Mutating a nanobody against a bacterial RelE/ParE family toxin

The target is a bacterial type II toxin-antitoxin system toxin of the RelE/ParE family: MAYAISYAASAATTLRKLGQRTARRLREAIGKLARAPRPPGFIQLKGGAGEMRIWVGDHRVIYEILDGEPVIMVPRIGHRREVYR

The starting nanobody, numbered sequentially along its chain, is: QVQLQESGGGLVQAGESLRLSCAASGGTSRLDEMGWFRQAPGKEREFVASIDVYTGKTYAMDFVKGRFTISRDNSKNTLYLQMNSLKPEDTAVYYCAAPDIYGDYVKPTDMSYWGQGTQVTVSS

Structure prediction before any mutation:
């Protein structure tokens, strides 16, 4: 009973731009969604197709649970707060 | 599409207080964060503070901590910035901004929605 994990292109690009340690932590946390798609601290967002949000450190992970496939789609990874340069 | 409208700017004396408001309309369920930026004459736009729409947690830059308080009224989709102990260096155009949950948020400058700005002028 496990979902496959799929990243949209923009999320994959974001992971590539992050430092290796941060990207590893994110991939590990996202991988756990495969067996537990609603971990403690998840929020169901009201916009769009009912996406979920979790935090991994200061990074937000937006994901969608596609039960029919079954797939966890990760369309977006963002940073809570970065100082504009 | 989401629209943001600031209000509450004006001219005040140093040491006084001012409260900015930002009304959000159109598709606001697409927002999980709202924030304030400011731009002084001849300078780049800078982040001031933000609030998580779902948890209410706030984040503010060190230069405003203790003086500015960000808050939000969920029932009215209105963001506030309470500015106390104002200084002349706080003079700027203040902008309300928000990312879209479908947008790419690699940097703070990736905000999807911006208001038109409200002028705050602090004289000594």
């Amino acid at each position: 009973m496990a979902y496959a994990i799929s990243y949209a292109a923009s999320a994959a690009t974001t992971l590539r731009k992050l430092g290796q340690r941060t990207a590893r932590r994110l991939r590990e946390a996202i991988g756990k969604l495969a067996r537990a798609p609603r971990p403690p601290g998840f929020i169901q967002l009201k916009g769009g197709a009912g996406e979920m949000r979790i935090w991994v450190g200061d990074h937000r992970v937006i994901y969608e649970i596609l039960d029919g496939e079954p797939v966890i789609m990760v369309p977006r990874i963002g940073h809570r707060r970065e100082v504009y340069r | 599409q989401v629209q943001l409208q600031e209000s509450g700017g004006g001219l005040v004396q140093a040491g006084e207080s001012l409260r900015l408001s930002c009304a959000a309309s159109g598709g606001t369920s697409r927002l999980d964060e709202m924030g304030w930026f400011r731009q002084a004459p001849g300078k780049e736009r800078e982040f001031v503070a933000s609030i998580d729409v779902y948890t209410g947690k706030t984040y503010a830059m060190d230069f405003v901590k203790g003086r500015f308080t960000i808050s939000r009224d969920n029932s009215k989709n209105t963001l506030y910035l309470q500015m106390n102990s104002l200084k002349p260096e706080d003079t700027a155009v203040y902008y309300c901004a928000a990312p879209d949950i479908y947008g790419d948020y690699v940097k703070p400058t990736d905000m999807s929605y911006w208001g038109q700005g409200t002028q705050v002028t602090v004289s000594s």

All structures and effects described here are a model's predictions, plausible but untested by experiment.

The first step makes S29R and D32R in the binder's CDR1 and Y54K in CDR2. Ser29 contacts the target's Lys46 and Gly47, Asp32 forms salt bridges with its Arg53 and Arg60, and Tyr54 rests on its Ile43 and Leu45 while hydrogen bonding to its Lys46 backbone. Provided these mutations are present, the binder's hold is predicted to loosen. No reliable pose emerges, plausibly because the added positive charges face an already basic surface. The starting sequence remains the working design.

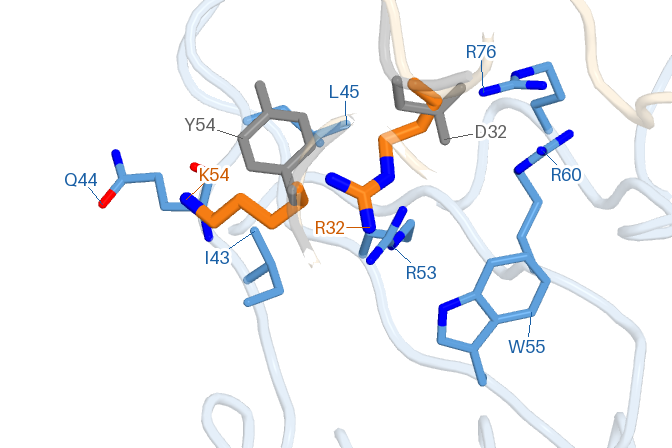
D32R and Y54K overlaid on the earlier pose near target Ile43, Leu45, Arg53 and Arg60, with old side chains gray, new ones orange and target residues blue. Only one of the repeated predictions is pictured each time, with dashes for its possible hydrogen bonds; only those that persist from model to model count as bonds in the text.

Next come G103D and Y105T in CDR3, where the Gly103 backbone hydrogen bonds to the target's Arg76 and Tyr105 leans against it. Relative to the working design, the pair makes the predicted interaction stronger. The binder repositions, with Asp103 keeping the backbone bond and Thr105 making no lasting contact. An acid may suit the basic surroundings, or a smaller residue may let the loop settle. Both mutations are carried forward.

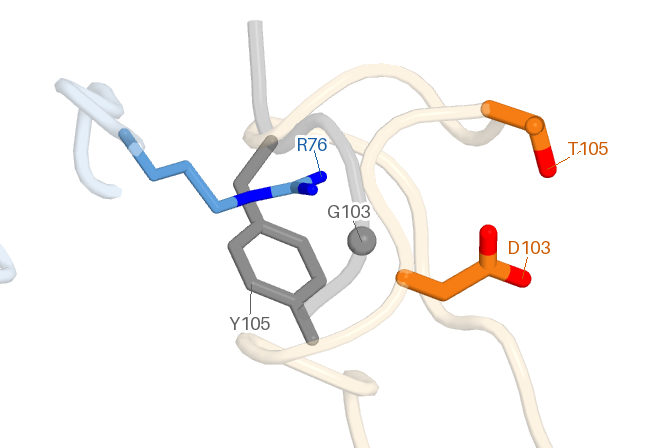
Y105T and G103D near target Arg76, with the old binder overlaid on the new pose.

Step three combines Y54S, Y59F and Y102H. Tyr54 still covers the target's Ile43 and Leu45, Tyr59 touches and hydrogen bonds to its Arg80, and Tyr102 lies against its Gly48 and Glu51. The predicted consequence for complex formation is a large loss. The model cannot place this variant with confidence, and it is dropped. Serine leaves little to cover a hydrophobic patch, though any of the three changes could contribute.

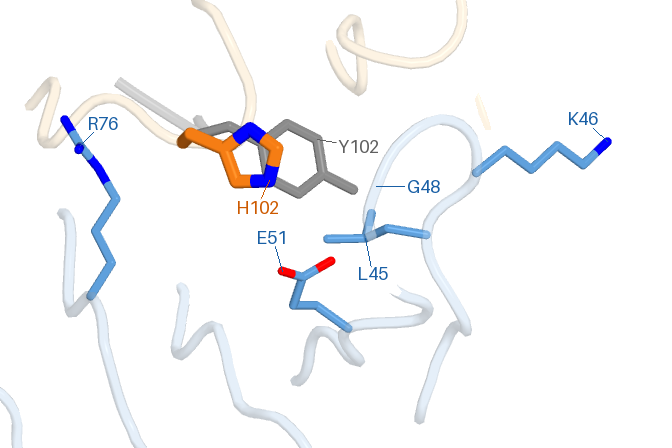
Y102H overlaid on the earlier pose, near target Gly48, Glu51 and Arg76.

Step four makes S29Y, R30K and E33L in CDR1. Ser29 and Arg30 only graze the target around Gly47, while Glu33 forms a salt bridge with its Arg60. With these mutations, the hold is expected to loosen greatly. No dependable pose is found, perhaps because leucine cannot pair with arginine as glutamate does. The working design stands.

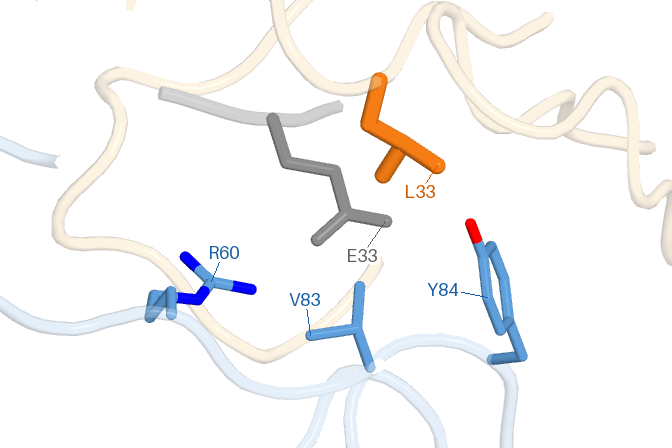
E33L with target Arg60, Val83 and Tyr84.

Step five tries D104E, V106D and P108Y, all at lightly engaged CDR3 positions. Asp104 brushes the target's Ser10 and Arg76, Val106 its Arg76, and Pro108 its residues Ile77 to His79. Compared with the working design, the modelled interaction is neither stronger nor weaker. Glu104 reaches the target's Ser10 and Pro75, Asp106 forms a salt bridge with its Lys17, and Tyr108 skims its Glu82. The binder's Asp110 also pairs with target Arg76, but Ile101 loses its backbone bond to that arginine. The gains and losses may cancel, and the mutations are not kept.

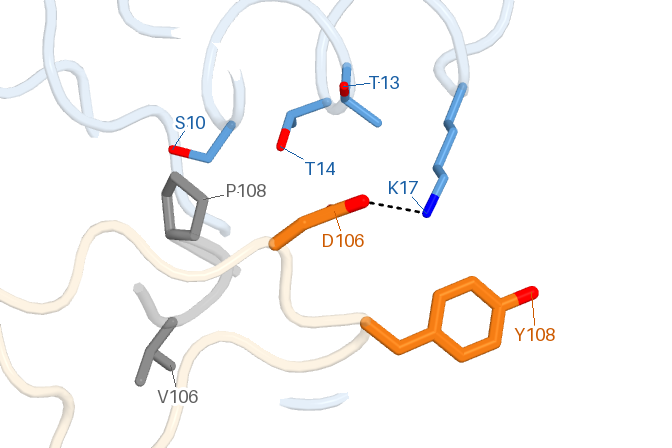
P108Y and V106D near target Thr13 and Lys17, with the old binder overlaid on the new pose.

Step six introduces P99L, I101W and D104Y. Pro99 has no stable contact, Ile101 touches the target's Leu45 and bonds through its backbone to the target's Arg76, and Asp104 is only lightly engaged. For complex formation, the prediction is a gain. In an adjusted pose, Trp101 spreads over the target's Leu45, Gly48, Glu51 and Ile62 and hydrogen bonds to its Lys46 backbone. Tyr104 lies against the target's Arg60, Ile62 and Arg76, bonding to Arg60, which Leu99 just reaches. The large rings probably bury more surface, outweighing the lost bond from binder Tyr59 to target Arg80. All three mutations join the working design.

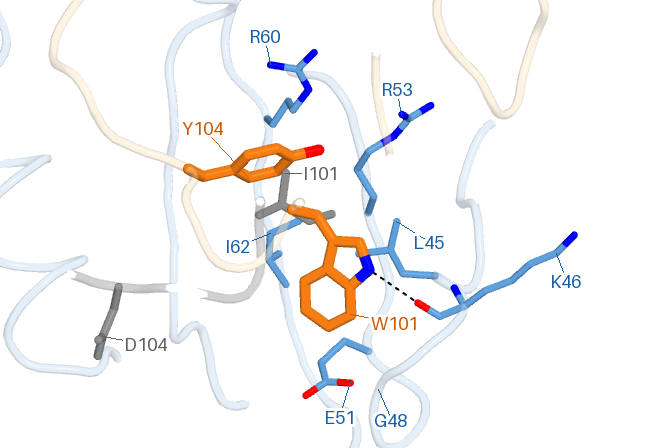
I101W and D104Y among target Leu45, Lys46, Gly48, Glu51, Arg60 and Ile62.

Step seven pairs Y54D with L99W. Tyr54 contacts the target's Ile43, Leu45 and Lys46 backbone, and Leu99 sits at the edge of its Arg60. Provided both are made, the predicted hold weakens sharply. Trp99 gains contact with the target's Arg60 and Arg76, but Asp54 retains only its Ile43, and binder Tyr104 loses its bond to target Arg60. Even on a basic target, an acid seems a poor substitute for a ring over hydrophobic residues. Neither mutation is kept.

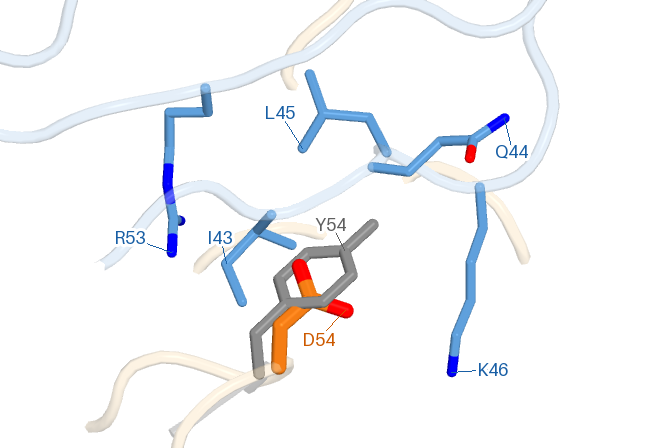
Y54D beside target Ile43, Leu45 and Lys46.

Step eight makes E33W, D52H and Y59R. Glu33 pairs with the target's Arg60, though it also lies near the like-charged Glu82. Asp52 pairs with the target's Arg53, and Tyr59 rests against its Arg80. Relative to the working design, the computed interaction is much weaker. The variant has no trustworthy pose and is set aside. Removing acids from their arginine partners while bringing a new arginine toward the target's Arg80 probably spoils the charge match.

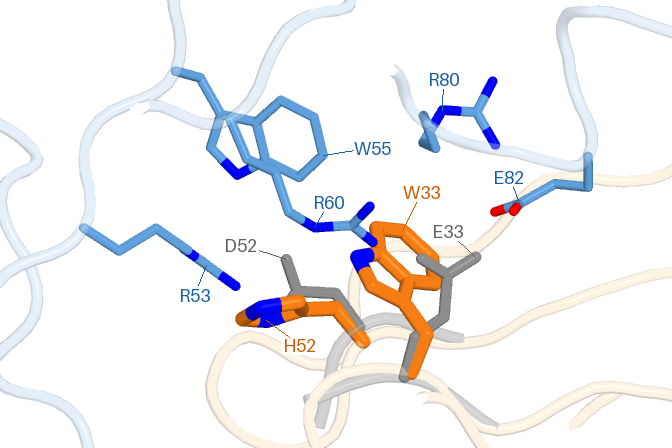
E33W and D52H overlaid on the earlier pose, near target Arg53, Arg60 and Glu82.

Step nine combines W101I with T109S. Trp101 covers the target surface around Leu45 and Glu51, whereas Thr109 hardly reaches its Arg81. The expected effect on complex formation is a heavy loss. The binder cannot be confidently placed, and the variant is discarded. Isoleucine served at 101 earlier, so the remodelled loop may now depend on tryptophan, although T109S is not ruled out.

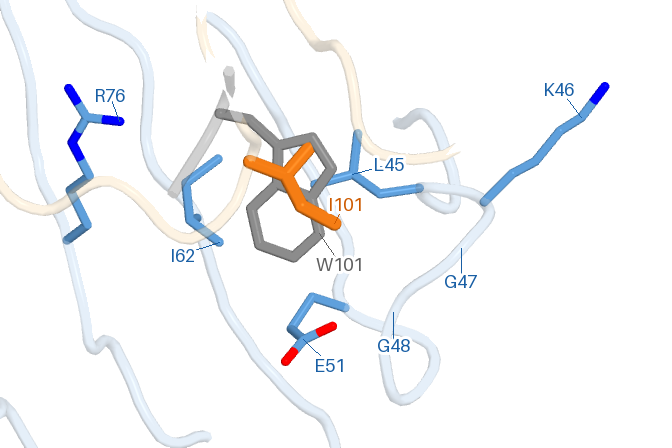
W101I with target Leu45, Lys46, Gly48, Glu51 and Ile62.

Step ten tries D32N, S50I and D52E. Asp32 and Asp52 both pair with the target's Arg53, Asp32 also with its Arg60, and Ser50 lightly contacts its Arg80 and Glu82. With this set in place, the hold is predicted to slacken greatly. No convincing pose results. Neutralizing one acid and lengthening another could upset the salt bridges, and isoleucine may add crowding. The working design is unchanged.

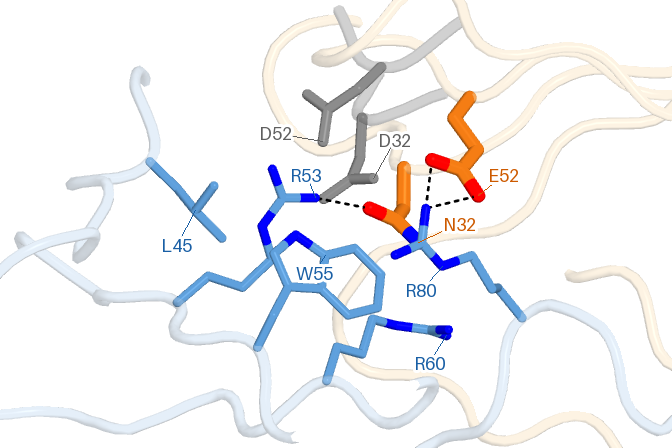
D32N and D52E near target Arg53, Trp55 and Arg60.

Step eleven makes two conservative mutations, D32E and Y54F. Asp32 bridges the target's Arg53 and Arg60, and the Tyr54 hydroxyl is within reach of its Lys46 backbone. Against the working design, the predicted interaction is weaker. Glu32 keeps the salt bridges and Phe54 the hydrophobic contacts, but the bond to the target's Lys46 disappears. The binder also moves, drawing Tyr104 away from target Arg60 and Ile62. The acid's length, the hydroxyl or both appear to matter, and the pair is dropped.

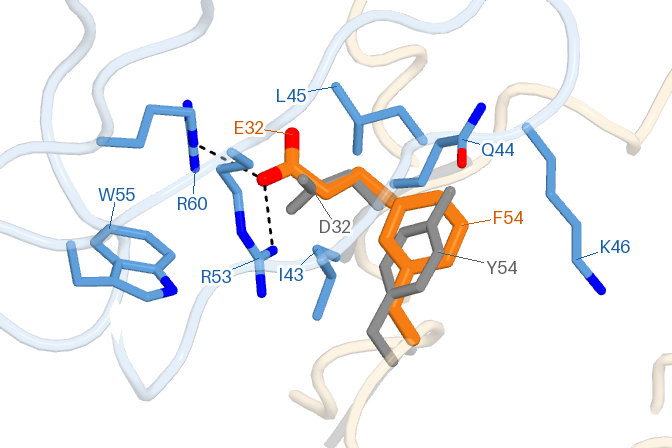
Y54F and D32E with target Ile43, Leu45, Lys46, Arg53 and Arg60.

Step twelve makes S29N and D32N. Ser29 skims the target's Lys46 and Gly47, and Asp32 holds its Arg53 and Arg60. The modelled consequence for complex formation is a large loss. Asn29 touches as lightly as serine did, while Asn32 offers only a hydrogen bond to the target's Arg53. As the binder moves, Tyr104 and Val106 lose contacts too. The missing charge at 32 is the likeliest cause, and neither mutation is retained.

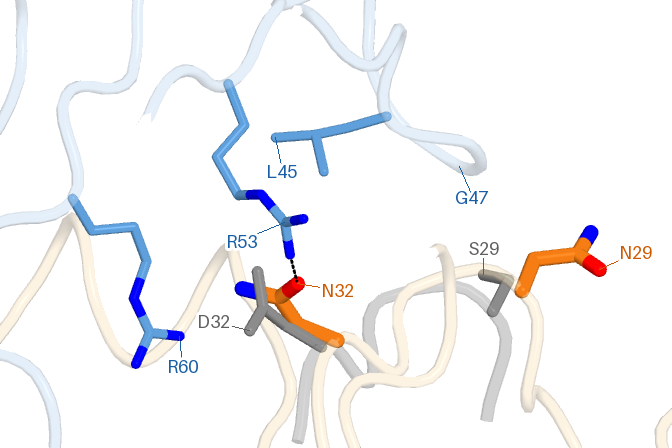
D32N and S29N near target Gly47, Arg53 and Arg60.

Step thirteen introduces Y102V and P108L. Tyr102 now lies against the target's Arg76 and bonds to it through the backbone, while Pro108 grazes its Arg81. Provided both mutations are present, the hold is expected to tighten. Val102 makes no steady contact, but the Leu108 backbone bonds to the target's Arg76. In the new orientation, the binder's framework residues Phe37 and Phe47 meet target Tyr84, and Tyr59 regains its bond to target Arg80, though Tyr104 loses its bond to target Arg60. Removing a bulky ring and a rigid proline may let CDR3 fit better. Both are carried forward.

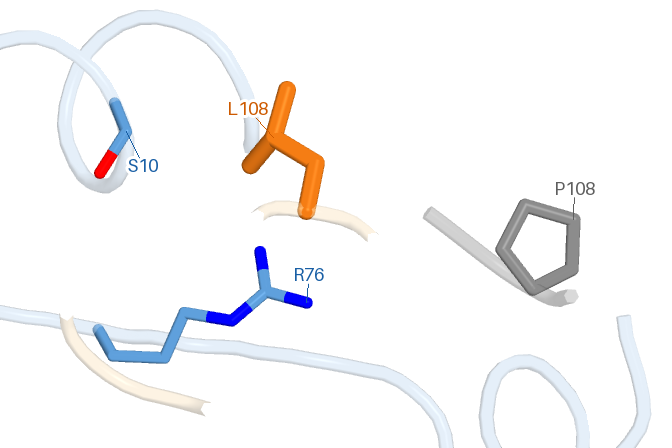
P108L near target Ser10 and Arg76, with the old binder overlaid on the new pose.

Step fourteen tries S50T and V106H, at positions that currently have no stable target contact. Relative to the working design, they make the predicted interaction far weaker. Thr50 reaches the target's Glu82 and His106 its Thr14, but the binder moves. Phe37 leaves target Tyr84, and the bonds from Tyr59 to target Arg80 and from the Tyr104 backbone to target Arg76 are lost. The new contacts seem to cost a better overall fit, so the working design stays.

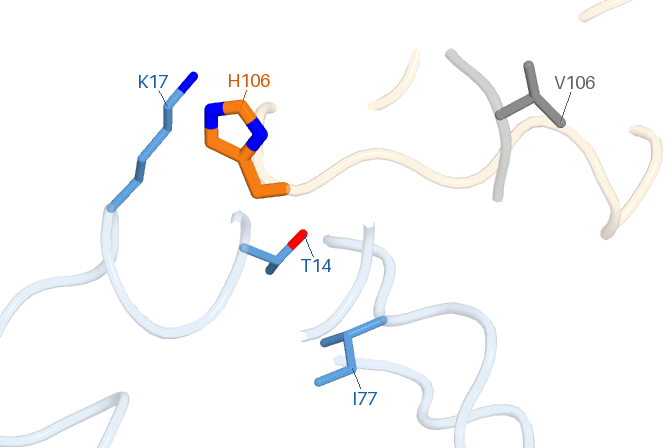
V106H near target Thr14 and Lys17, with the old binder overlaid on the new pose.

Step fifteen pairs R30H with W101L. Arg30 rests against the target's Gly47, and Trp101 covers its Leu45, Gly48 and Glu51 while bonding to its Lys46 backbone. The computed effect on complex formation is a loss. His30 keeps its contact, but Leu101 settles against the target's Leu45, Arg53, Arg60 and Ile62, and binder Asp32 loses its salt bridges. Leucine lacks tryptophan's ring NH and may intrude on those charge pairs. The mutations are not adopted.

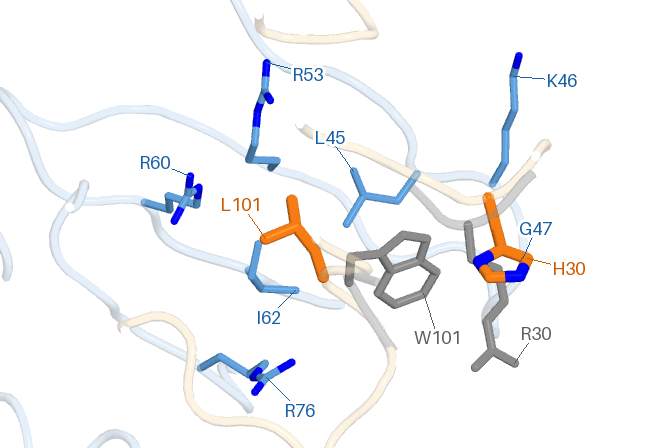
W101L and R30H with target Leu45, Gly47, Arg53, Arg60 and Ile62.

Step sixteen combines S50T, D103G and L108S. Ser50 and Asp103 have no lasting contact, and the Leu108 backbone bonds to the target's Arg76. With these three present, the predicted hold loosens markedly. Thr50 and Gly103 stay unengaged, and the Ser108 backbone bonds to the target's Arg81 instead. The repositioned binder loses the contacts of Phe37 with target Tyr84 and Thr105 with target Ile62. Glycine and serine may leave CDR3 too flexible, and the set is dropped.

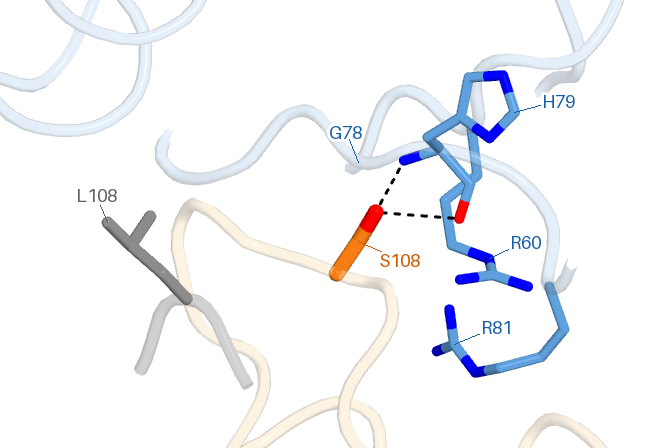
L108S near target His79 and Arg81, with the old binder overlaid on the new pose.

Step seventeen makes S29T, V102T and Y104F. Ser29 brushes the target's Lys46 and Gly47, and Val102 has no regular partner. Tyr104 contacts the target's Arg60, Ile62 and Arg76 and hydrogen bonds to its Arg76 and Gly78 backbone. Compared with the working design, the modelled interaction is weaker. Thr29 meets the target's Lys46 and Thr102 stays free, but Phe104 keeps only contact with its Arg76, and binder Thr105 comes away as the binder moves. The tyrosine hydroxyl may help anchor this stretch. None of the three is kept.

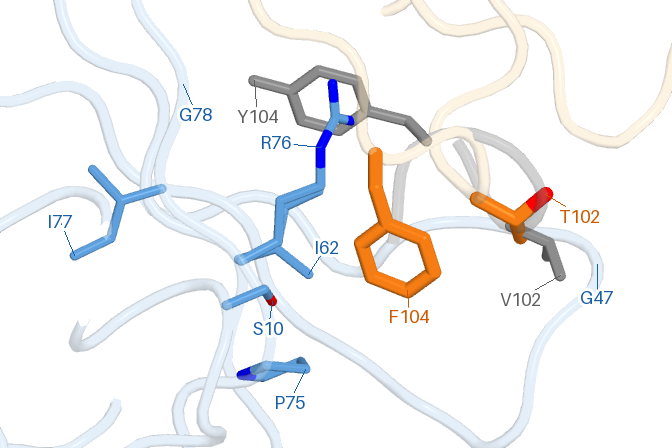
Y104F and V102T near target Ile62, Arg76 and Gly78.

Step eighteen tries V53L and T105Y. Val53 has no steady contact, while Thr105 now nestles against the target's Ile62, Pro75 and Arg76. The predicted result for complex formation is a large loss. Leu53 remains unengaged, and Tyr105 keeps the target's Ile62 and Pro75 but loses its Arg76. These modest contact changes do not explain so large a drop, although the direction agrees with step two. The pair is discarded.

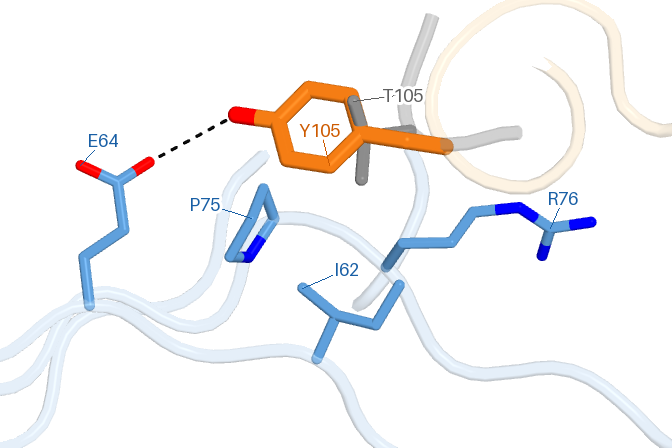
T105Y with target Ile62, Pro75 and Arg76.

The best design is the one from step thirteen, carrying P99L, I101W, Y102V, G103D, D104Y, Y105T and P108L. It has a confidently modelled interface and is predicted to bind far better than the start.

Its sequence is: QVQLQESGGGLVQAGESLRLSCAASGGTSRLDEMGWFRQAPGKEREFVASIDVYTGKTYAMDFVKGRFTISRDNSKNTLYLQMNSLKPEDTAVYYCAALDWVDYTVKLTDMSYWGQGTQVTVSS

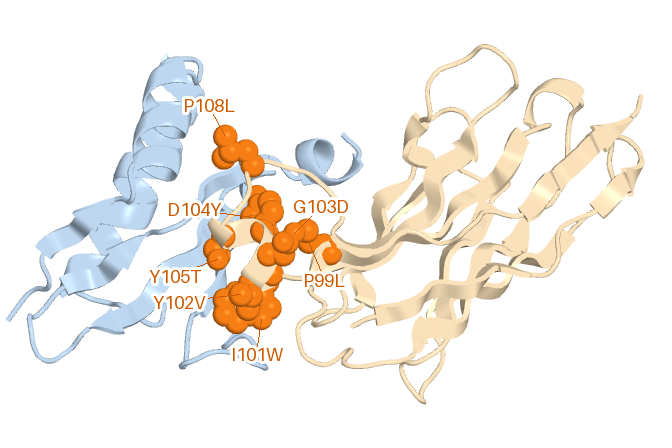
The final complex, with the target pale blue, the binder pale orange and side chains that differ from the start as orange spheres.

Because the mutations came in groups, each position's role is an inference. The predictions favor a binder with acids facing the target's Arg53 and Arg60: aspartate at 32 and 52, and glutamate at 33. They also favor aromatic residues that can hydrogen bond. Tyr54 and Trp101 cover the target's Leu45 region and bond to its Lys46 backbone, Tyr104 lies across its Arg60, Ile62 and Arg76, and Tyr59 meets its Arg80.

Elsewhere in CDR3, the predictions favor compact residues at 102 and 105, aspartate at 103 and leucine at 108, in a pose that brings the framework's Phe37 and Phe47 against target Tyr84. They argue against neutralizing or reversing the acids, replacing the key aromatics even with phenylalanine, and adding bulk at 50 or 106 for new contacts that disturb the rest of the interface.